Researcher: The target is thioredoxin: MPVIRTCRQCGRKNRVPAGRLSDTGRCGVCKSSLPPLDEPLEVDPELFTEVVQNAHVPVLVDFWAAWCGPCRMAAPEVARTAADMAGKAIVVKVDTERYPALAARFNVRGIPHFVVFHAGQPVAQQAGVVNHQQLESWLKSAGSPSAA

The starting binder is this nanobody, numbered sequentially: EVQLVESGGGVVQPGGSLRLSCAASGFTDNTATMYWYRQAAGIERELIASISGRGFTEYVDSVKGRFTISRDNSENTMYLQMNSLRAEDTGLYYCARRVPTLDLYPYPSVKFEKYWGQGTLVTVSS

A model of the two together, with the target as the first chain:
């Protein structure tokens, strides 16, 4: 399932495969650079699955809802994480008001709830507001080779 | 006092239909996600359908295409239309409702509890 990315140079919309969101691409019209995704991406269950299964970098998932005050506190930290980790991780958001079954699969008992995926597998999760430094630390740990 | 009251259960033949209702009262937020669960004898309760305050619905595979969940927020009532009923649909059907609670420590979050009704019995037999 492709994601629509707008070229900053010419304004044309480009279709980017979910597994390539962390890559630098090229605009199909003007050939200028399409940088890696640097902001949180809102996903439905199909796109969630495609990003998590096909990304070759870690994926941070933010389970949230618009009525949730603590989720609003976390939002700038999540946005900062997406920007700081562009090309090194993908950040997605799942609206639990719209997709409660997806949240239930990961035993989400409160929001915000964060899950880090590596190679399609959940490797860390945490409920509640945390800062971008903690989120980035989890993503960096998930992307590093392990001795064991 | 919060309360969930299910109704509409009964005895029906295979292939038949029933409509369940769940009336909610005493809750301060009438837009929380609501759920239908069912429990067959000797089995744990299973989620079968959910509907958010905005009307987004989800179903387990065993009921897709046969059951329809809906809600009326002005009446604080949720419904389950059950068509093409099968013997394996026999069981006690529970309404449940998410209740958000602010939790500030150690990390700020909104936690969910579920409140349950008493259940309404559906028997599918020839």
């Amino acid at each position: 399932m492709p994601v629509i990315r707008t070229c900053r140079q010419c304004g044309r919309k480009n279709r980017v495969p979910a597994g390539r969101l962390s890559d630098t691409g090229r605009c199909g019209v003007c050939k200028s650079s399409l940088p890696p995704l640097d902001e949180p991406l809102e996903v439905d269950p199909e796109l969630f699955t495609e990003v998590v299964q096909n990304a070759h970098v870690p994926v941070l998932v933010d389970f949230w809802a618009a009525w949730c005050g603590p989720c609003r506190m976390a939002a700038p930290e999540v946005a900062r994480t997406a920007a700081d980790m562009a090309g090194k991780a993908i950040v997605v958001k799942v609206d639990t008001e719209r997709y409660p079954a997806l949240a239930a699969r990961f035993n989400v008992r409160g929001i915000p709830h964060f899950v880090v995926f590596h190679a399609g597998q959940p490797v860390a999760q945490q409920a509640g507001v945390v800062n971008h430094q903690q989120l980035e630390s989890w993503l960096k740990s998930a992307g590093s080779p392990s001795a064991a | 006092e919060v309360q969930l009251v299910e109704s509409g259960g009964g005895v029906v033949q295979p292939g038949g239909s029933l409509r369940l209702s769940c009336a909610a009262s005493g809750f301060t937020d009438n837009t929380a996600t609501m759920y239908w669960y069912r429990q067959a004898a000797g089995i744990e309760r299973e989620l079968i359908a959910s509907i958010s305050g905005r009307g987004f619905t989800e179903y387990v595979d065993s009921v897709k295409g046969r059951f329809t969940i809906s809600r009326d927020n002005s009446e604080n009532t949720m419904y389950l239309q059950m068509n093409s009923l099968r013997a394996e649909d026999t069981g006690l059907y529970y309404c449940a409702r998410r209740v958000p609670t602010l939790d500030l420590y150690p990390y700020p979050s909104v936690k969910f509890e579920k409140y349950w009704g008493q259940g309404t019995l559906v028997t599918v037999s020839s």

Modeller: All structures and binding outcomes here are computational predictions, and none has been measured.

Researcher: Does the binder mutation p.Leu104Arg tighten or loosen the modelled complex?

Modeller: Neither; it is essentially unchanged. This CDR3 position has no stable target contact as leucine or arginine, which probably explains its tolerance of a charge. Elsewhere, binder Glu58 gains contact with target Pro100.

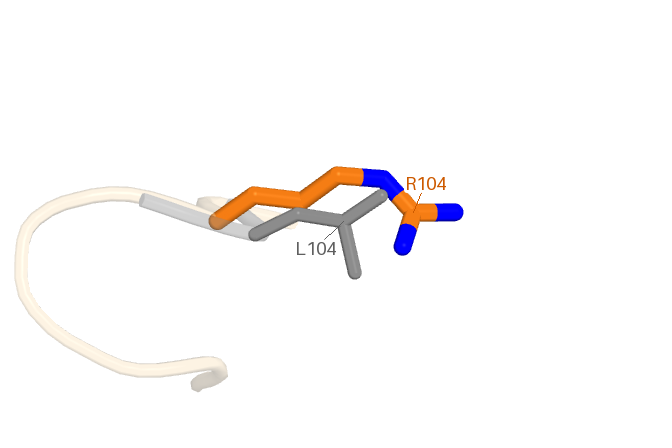
The p.Leu104Arg site, with the old side chain gray and the new one orange; target residues, blue in close-ups, are too distant to appear. These views use one predicted model apiece and draw its polar contacts as dashes; only those that persist from model to model count as bonds in the text.

Researcher: Which direction does predicted binding move with p.Leu102Phe?

Modeller: It stays about flat. Both side chains rest against target Pro70 from CDR3, so an aromatic ring seems to add little.

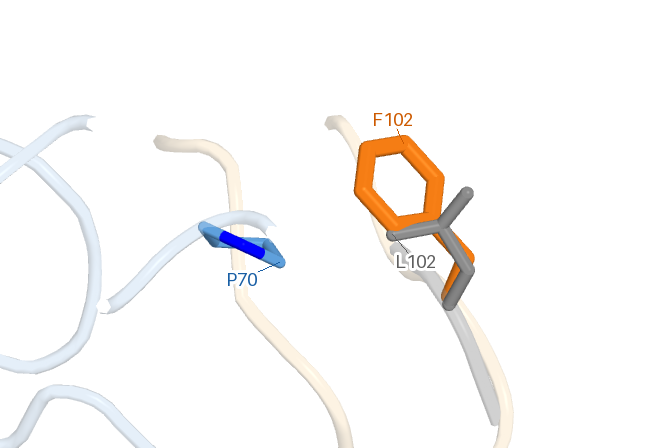
The p.Leu102Phe mutation beside target Pro70.

Researcher: Does p.Tyr107Leu weaken or strengthen binding?

Modeller: It weakens predicted binding. This CDR3 tyrosine lies against target Gln126, Gly128 and Val130. The leucine variant cannot be placed reliably, so its contacts offer no explanation.

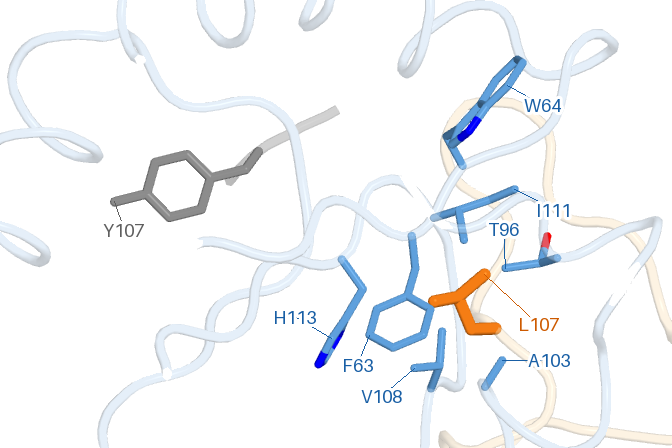
The p.Tyr107Leu variant overlaid on the parent's pose, with target Phe63, Trp64 and Ile111.

Researcher: Will p.Leu102Pro let the binder engage the target more strongly?

Modeller: No, about as strongly in the model. Proline gives up leucine's contact with target Pro70, suggesting that this contact is dispensable.

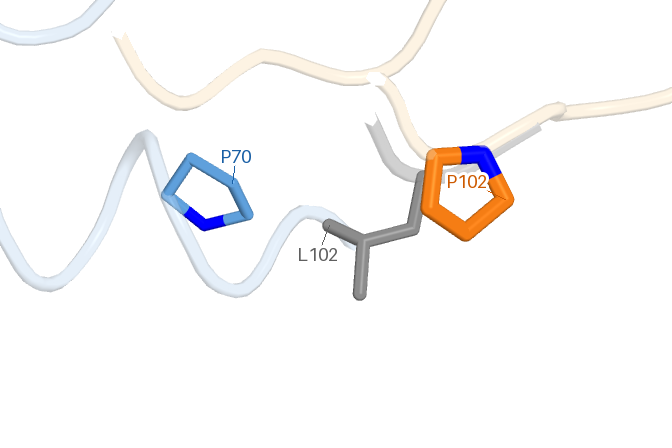
The p.Leu102Pro mutation beside target Pro70.

Researcher: Does p.Arg54Lys reduce the binder's affinity?

Modeller: No, predicted affinity is much the same. The CDR2 arginine forms a salt bridge with target Asp95, while lysine keeps the charge but finds no lasting partner. The bridge appears to contribute little.

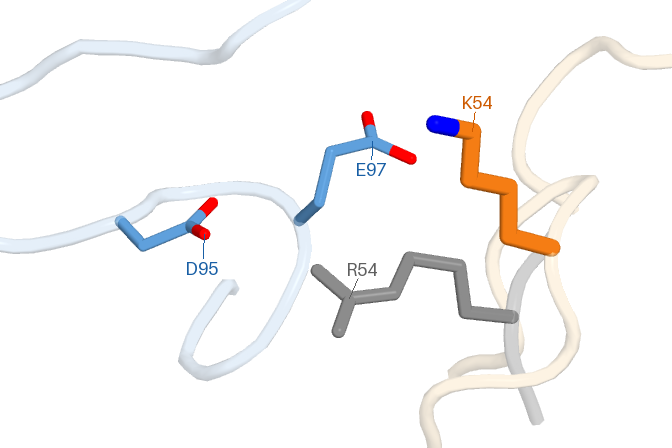
The p.Arg54Lys mutation with target Asp95 and Glu97.

Researcher: Is p.Arg98Lys good or bad for binding?

Modeller: Neither, really; computed binding holds steady. Shortening this CDR3 side chain loses the salt bridge to target Glu97, so that pairing also looks optional.

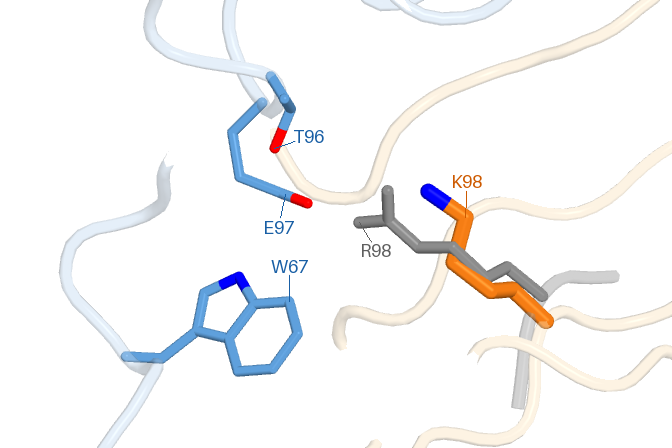
The p.Arg98Lys mutation with target Trp67, Thr96 and Glu97.

Researcher: Does p.Arg54Glu tighten or loosen the complex?

Modeller: Neither, in the prediction. Reversing the charge removes the bridge to target Asp95, while binder Phe112 gains contacts with target Thr96 and Val108. Binder position 54 apparently needs no positive charge.

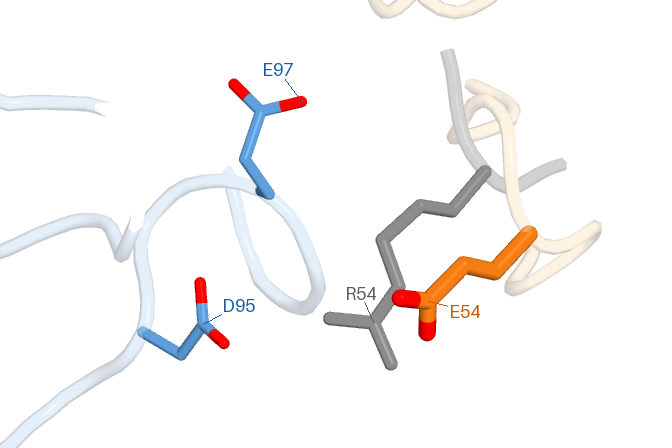
The p.Arg54Glu mutation with target Asp95 and Glu97.

Researcher: Which way does binding move with p.Pro108Asp?

Modeller: Sharply downward, in the model. This CDR3 proline sits against target Pro70 and Val129, with a backbone hydrogen bond to the latter. The variant has no dependable pose, but a carboxylate would plausibly be costly to bury against those nonpolar residues.

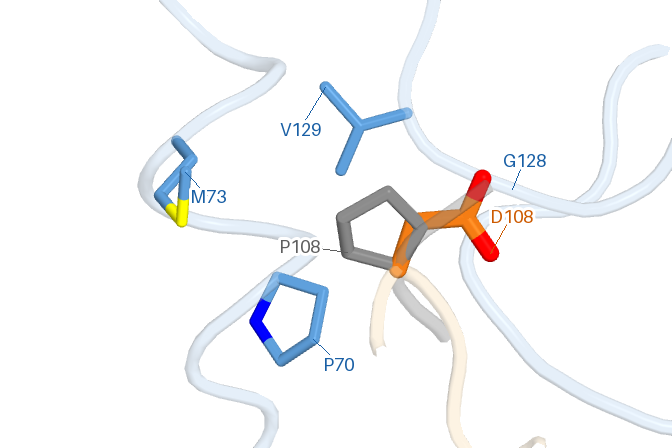
The p.Pro108Asp mutation with target Pro70, Met73, Gly128 and Val129.

Researcher: Does p.Tyr107Gln weaken or strengthen binding?

Modeller: Neither; predicted binding is steady. Glutamine keeps the contact with target Gly128 and loses those with Gln126 and Val130, so the aromatic ring seems unnecessary.

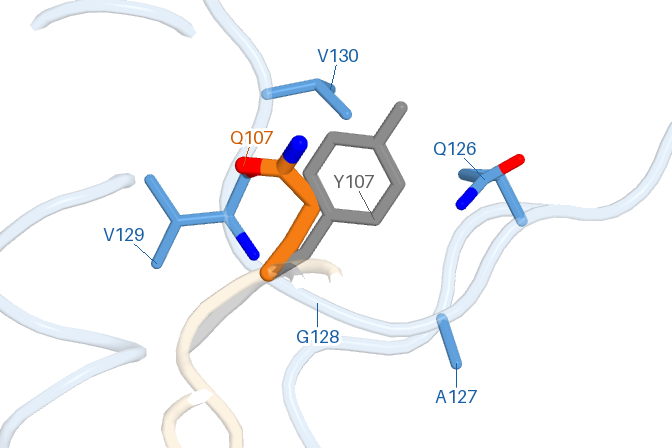
The p.Tyr107Gln mutation along target Gln126 to Val130.

Researcher: Will p.Tyr107Val let the binder engage more strongly?

Modeller: No, far less strongly, by prediction. Tyrosine's fit against target Gln126, Gly128 and Val130 gives way to an uncertain placement. Taken with leucine and glutamine, this suggests that purely aliphatic side chains suit the position poorly, and valine's branching near the backbone may also distort the loop.

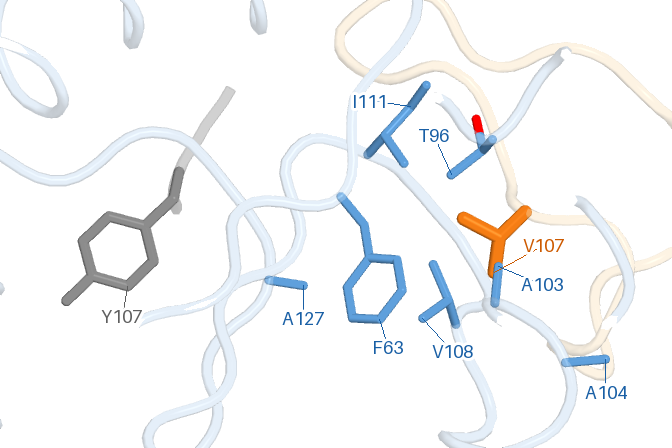
The p.Tyr107Val variant overlaid on the parent's pose, with target Phe63, Ile111 and Ala127.

Researcher: Does p.Arg98Leu reduce affinity?

Modeller: No, it raises predicted affinity, and this variant replaces the start as the parent sequence. The bridge to target Glu97 disappears, and binder Phe56 now touches that residue. Leucine itself makes no stable target contact. Lysine loses the same bridge without benefit, so the gain may come from having a neutral, nonpolar side chain near target Trp67.

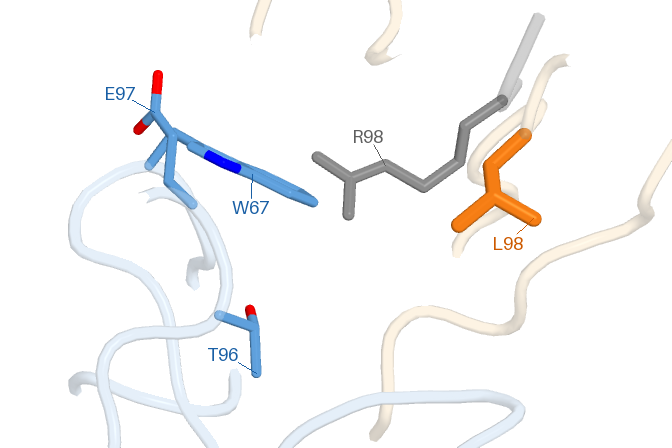
The p.Arg98Leu mutation with target Trp67, Thr96 and Glu97.

Researcher: On that parent sequence, is p.Pro108Val good or bad for binding?

Modeller: Bad; modelled binding drops. Valine retains the contact with target Pro70 and the backbone hydrogen bond to target Val129, but no longer nestles against Val129. Proline's ring may provide both a closer fit and a stiffer loop.

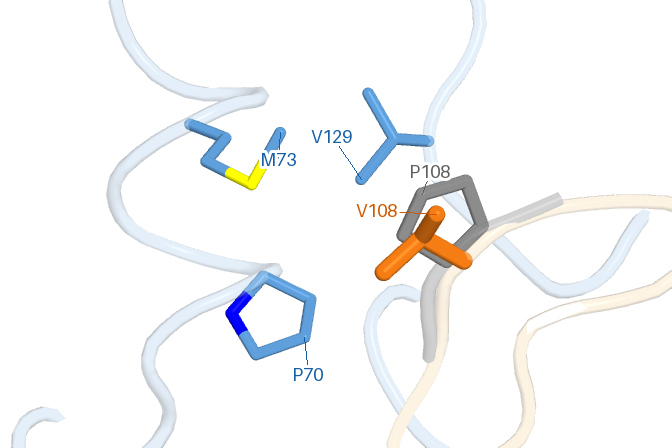
The p.Pro108Val mutation with target Pro70, Met73 and Val129.

Researcher: Does p.Val110Leu tighten or loosen the modelled complex?

Modeller: Neither, appreciably. Both CDR3 residues lie against target Trp67 and Pro70 and pair with the backbone of target Ile111. Leucine also reaches target Cys68, so there seems to be room for extra bulk but little reward.

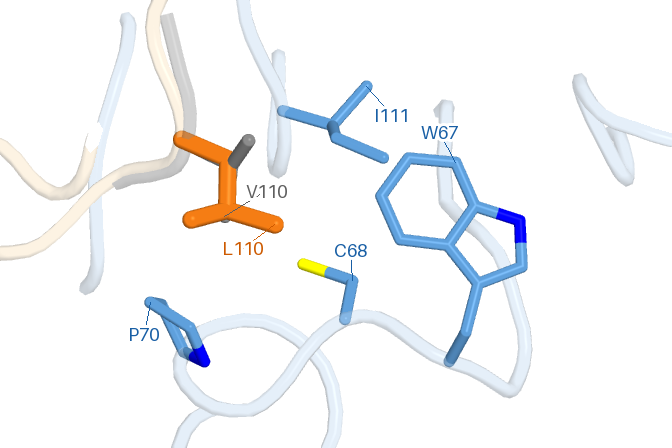
The p.Val110Leu mutation with target Trp67, Cys68, Pro70 and Ile111.

Researcher: Where does binding move with p.Tyr107Asn?

Modeller: Nowhere much, in the prediction. Like glutamine, asparagine keeps only the contact with target Gly128, supporting the idea that a polar amide can replace tyrosine. Binder Arg54 also picks up a salt bridge to target Asp95.

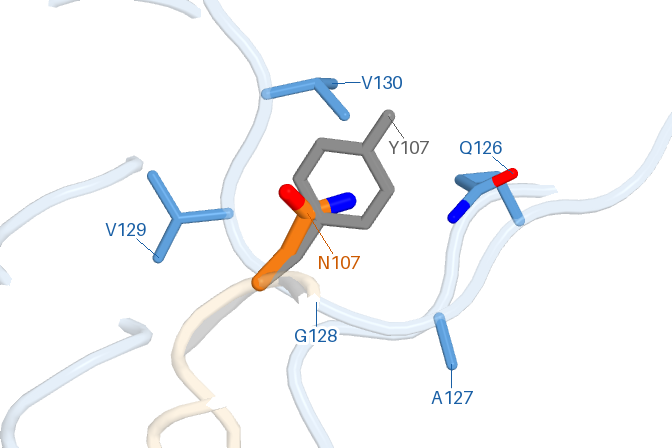
The p.Tyr107Asn mutation along target Gln126 to Val130.

Researcher: Does p.Phe56Asn weaken or strengthen binding?

Modeller: It weakens computed binding. The CDR2 phenylalanine covers target Glu97 and Arg98. Asparagine still touches that arginine but trades packing against Glu97 for a hydrogen bond to its backbone, and binder Ser52 gains a hydrogen bond to Glu97 too. These polar links apparently cannot replace the ring's broad surface.

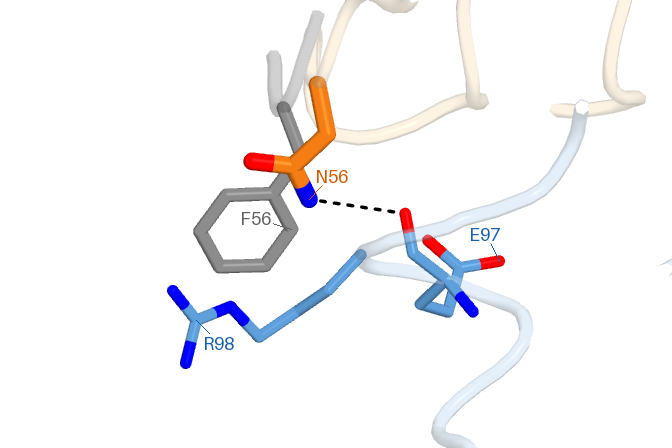
The p.Phe56Asn mutation with target Glu97 and Arg98.

Researcher: Will p.Phe112Leu let the binder engage more strongly?

Modeller: Yes, far more strongly in the model, and this becomes the parent sequence. The CDR3 leucine preserves contacts with target Trp67, Arg109 and Ile111 and the backbone hydrogen bond to Arg109, but loses target Gly110. Binder Leu98 now meets target Trp67, while binder Arg54 and Phe56 stop resting against target Glu97. The smaller side chain may let both leucines settle around the tryptophan.

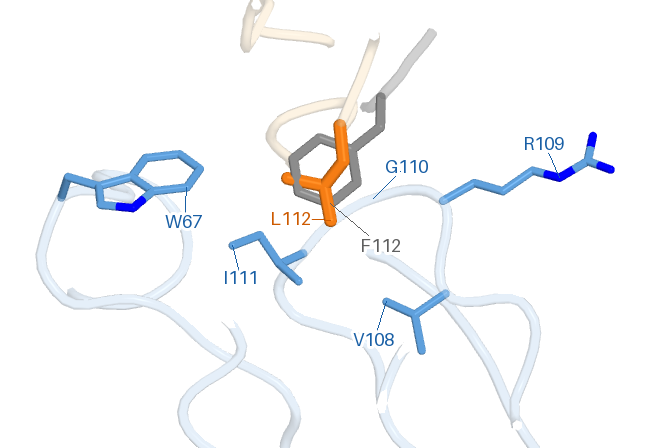
The p.Phe112Leu mutation with target Trp67 and Val108 to Ile111.

Researcher: Does p.Glu58Asp reduce affinity?

Modeller: No, expected affinity rises, and the mutation is kept. This CDR2 residue shifts its packing from target Tyr99, Pro100 and Ala101 to target Arg98, Tyr99 and Pro100, still hydrogen bonding to the Ala101 backbone. Binder Phe56 regains contact with target Glu97. With the charge unchanged, the shorter side chain probably seats the loop better.

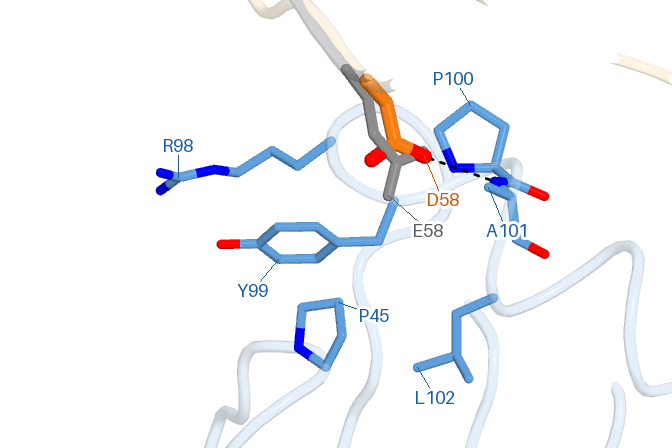
The p.Glu58Asp mutation with target Arg98, Tyr99, Pro100 and Ala101.

Researcher: Which design ranks best overall?

Modeller: The one carrying p.Glu58Asp, p.Arg98Leu and p.Phe112Leu. It has a confidently modelled interface and is predicted to bind far better than the start: EVQLVESGGGVVQPGGSLRLSCAASGFTDNTATMYWYRQAAGIERELIASISGRGFTDYVDSVKGRFTISRDNSENTMYLQMNSLRAEDTGLYYCARLVPTLDLYPYPSVKLEKYWGQGTLVTVSS

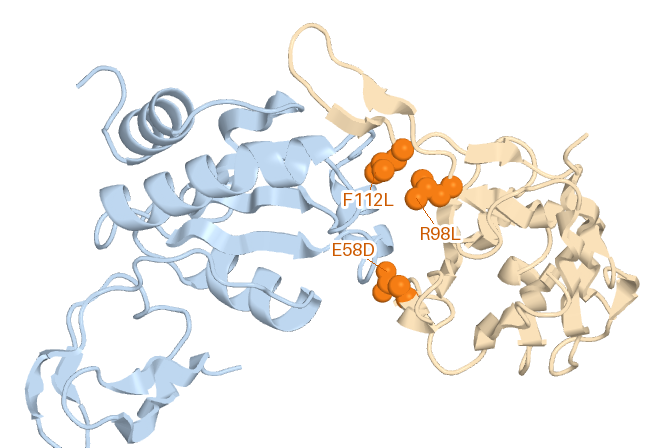
The whole final complex, with the target pale blue, the binder pale orange and side chains that differ from the start as orange spheres.

Researcher: What does this target want from a binder?

Modeller: The predictions favor a CDR3 that covers target Trp67 and Pro70 with nonpolar side chains while binder positions 108, 110 and 112 pair with the backbones of target Val129, Ile111 and Arg109. That means proline at 108, valine or leucine at 110, and leucine at both 112 and 98. In CDR2, they favor phenylalanine at 56 and the short acid aspartate at 58, against the target stretch from Glu97 to Ala101.

Binder positions 54, 102 and 104 tolerate the substitutions tried, and the starting salt bridges look expendable. Position 107 accepts tyrosine, glutamine or asparagine. The predictions argue against leucine or especially valine at 107, valine or especially aspartate at 108, and asparagine at 56.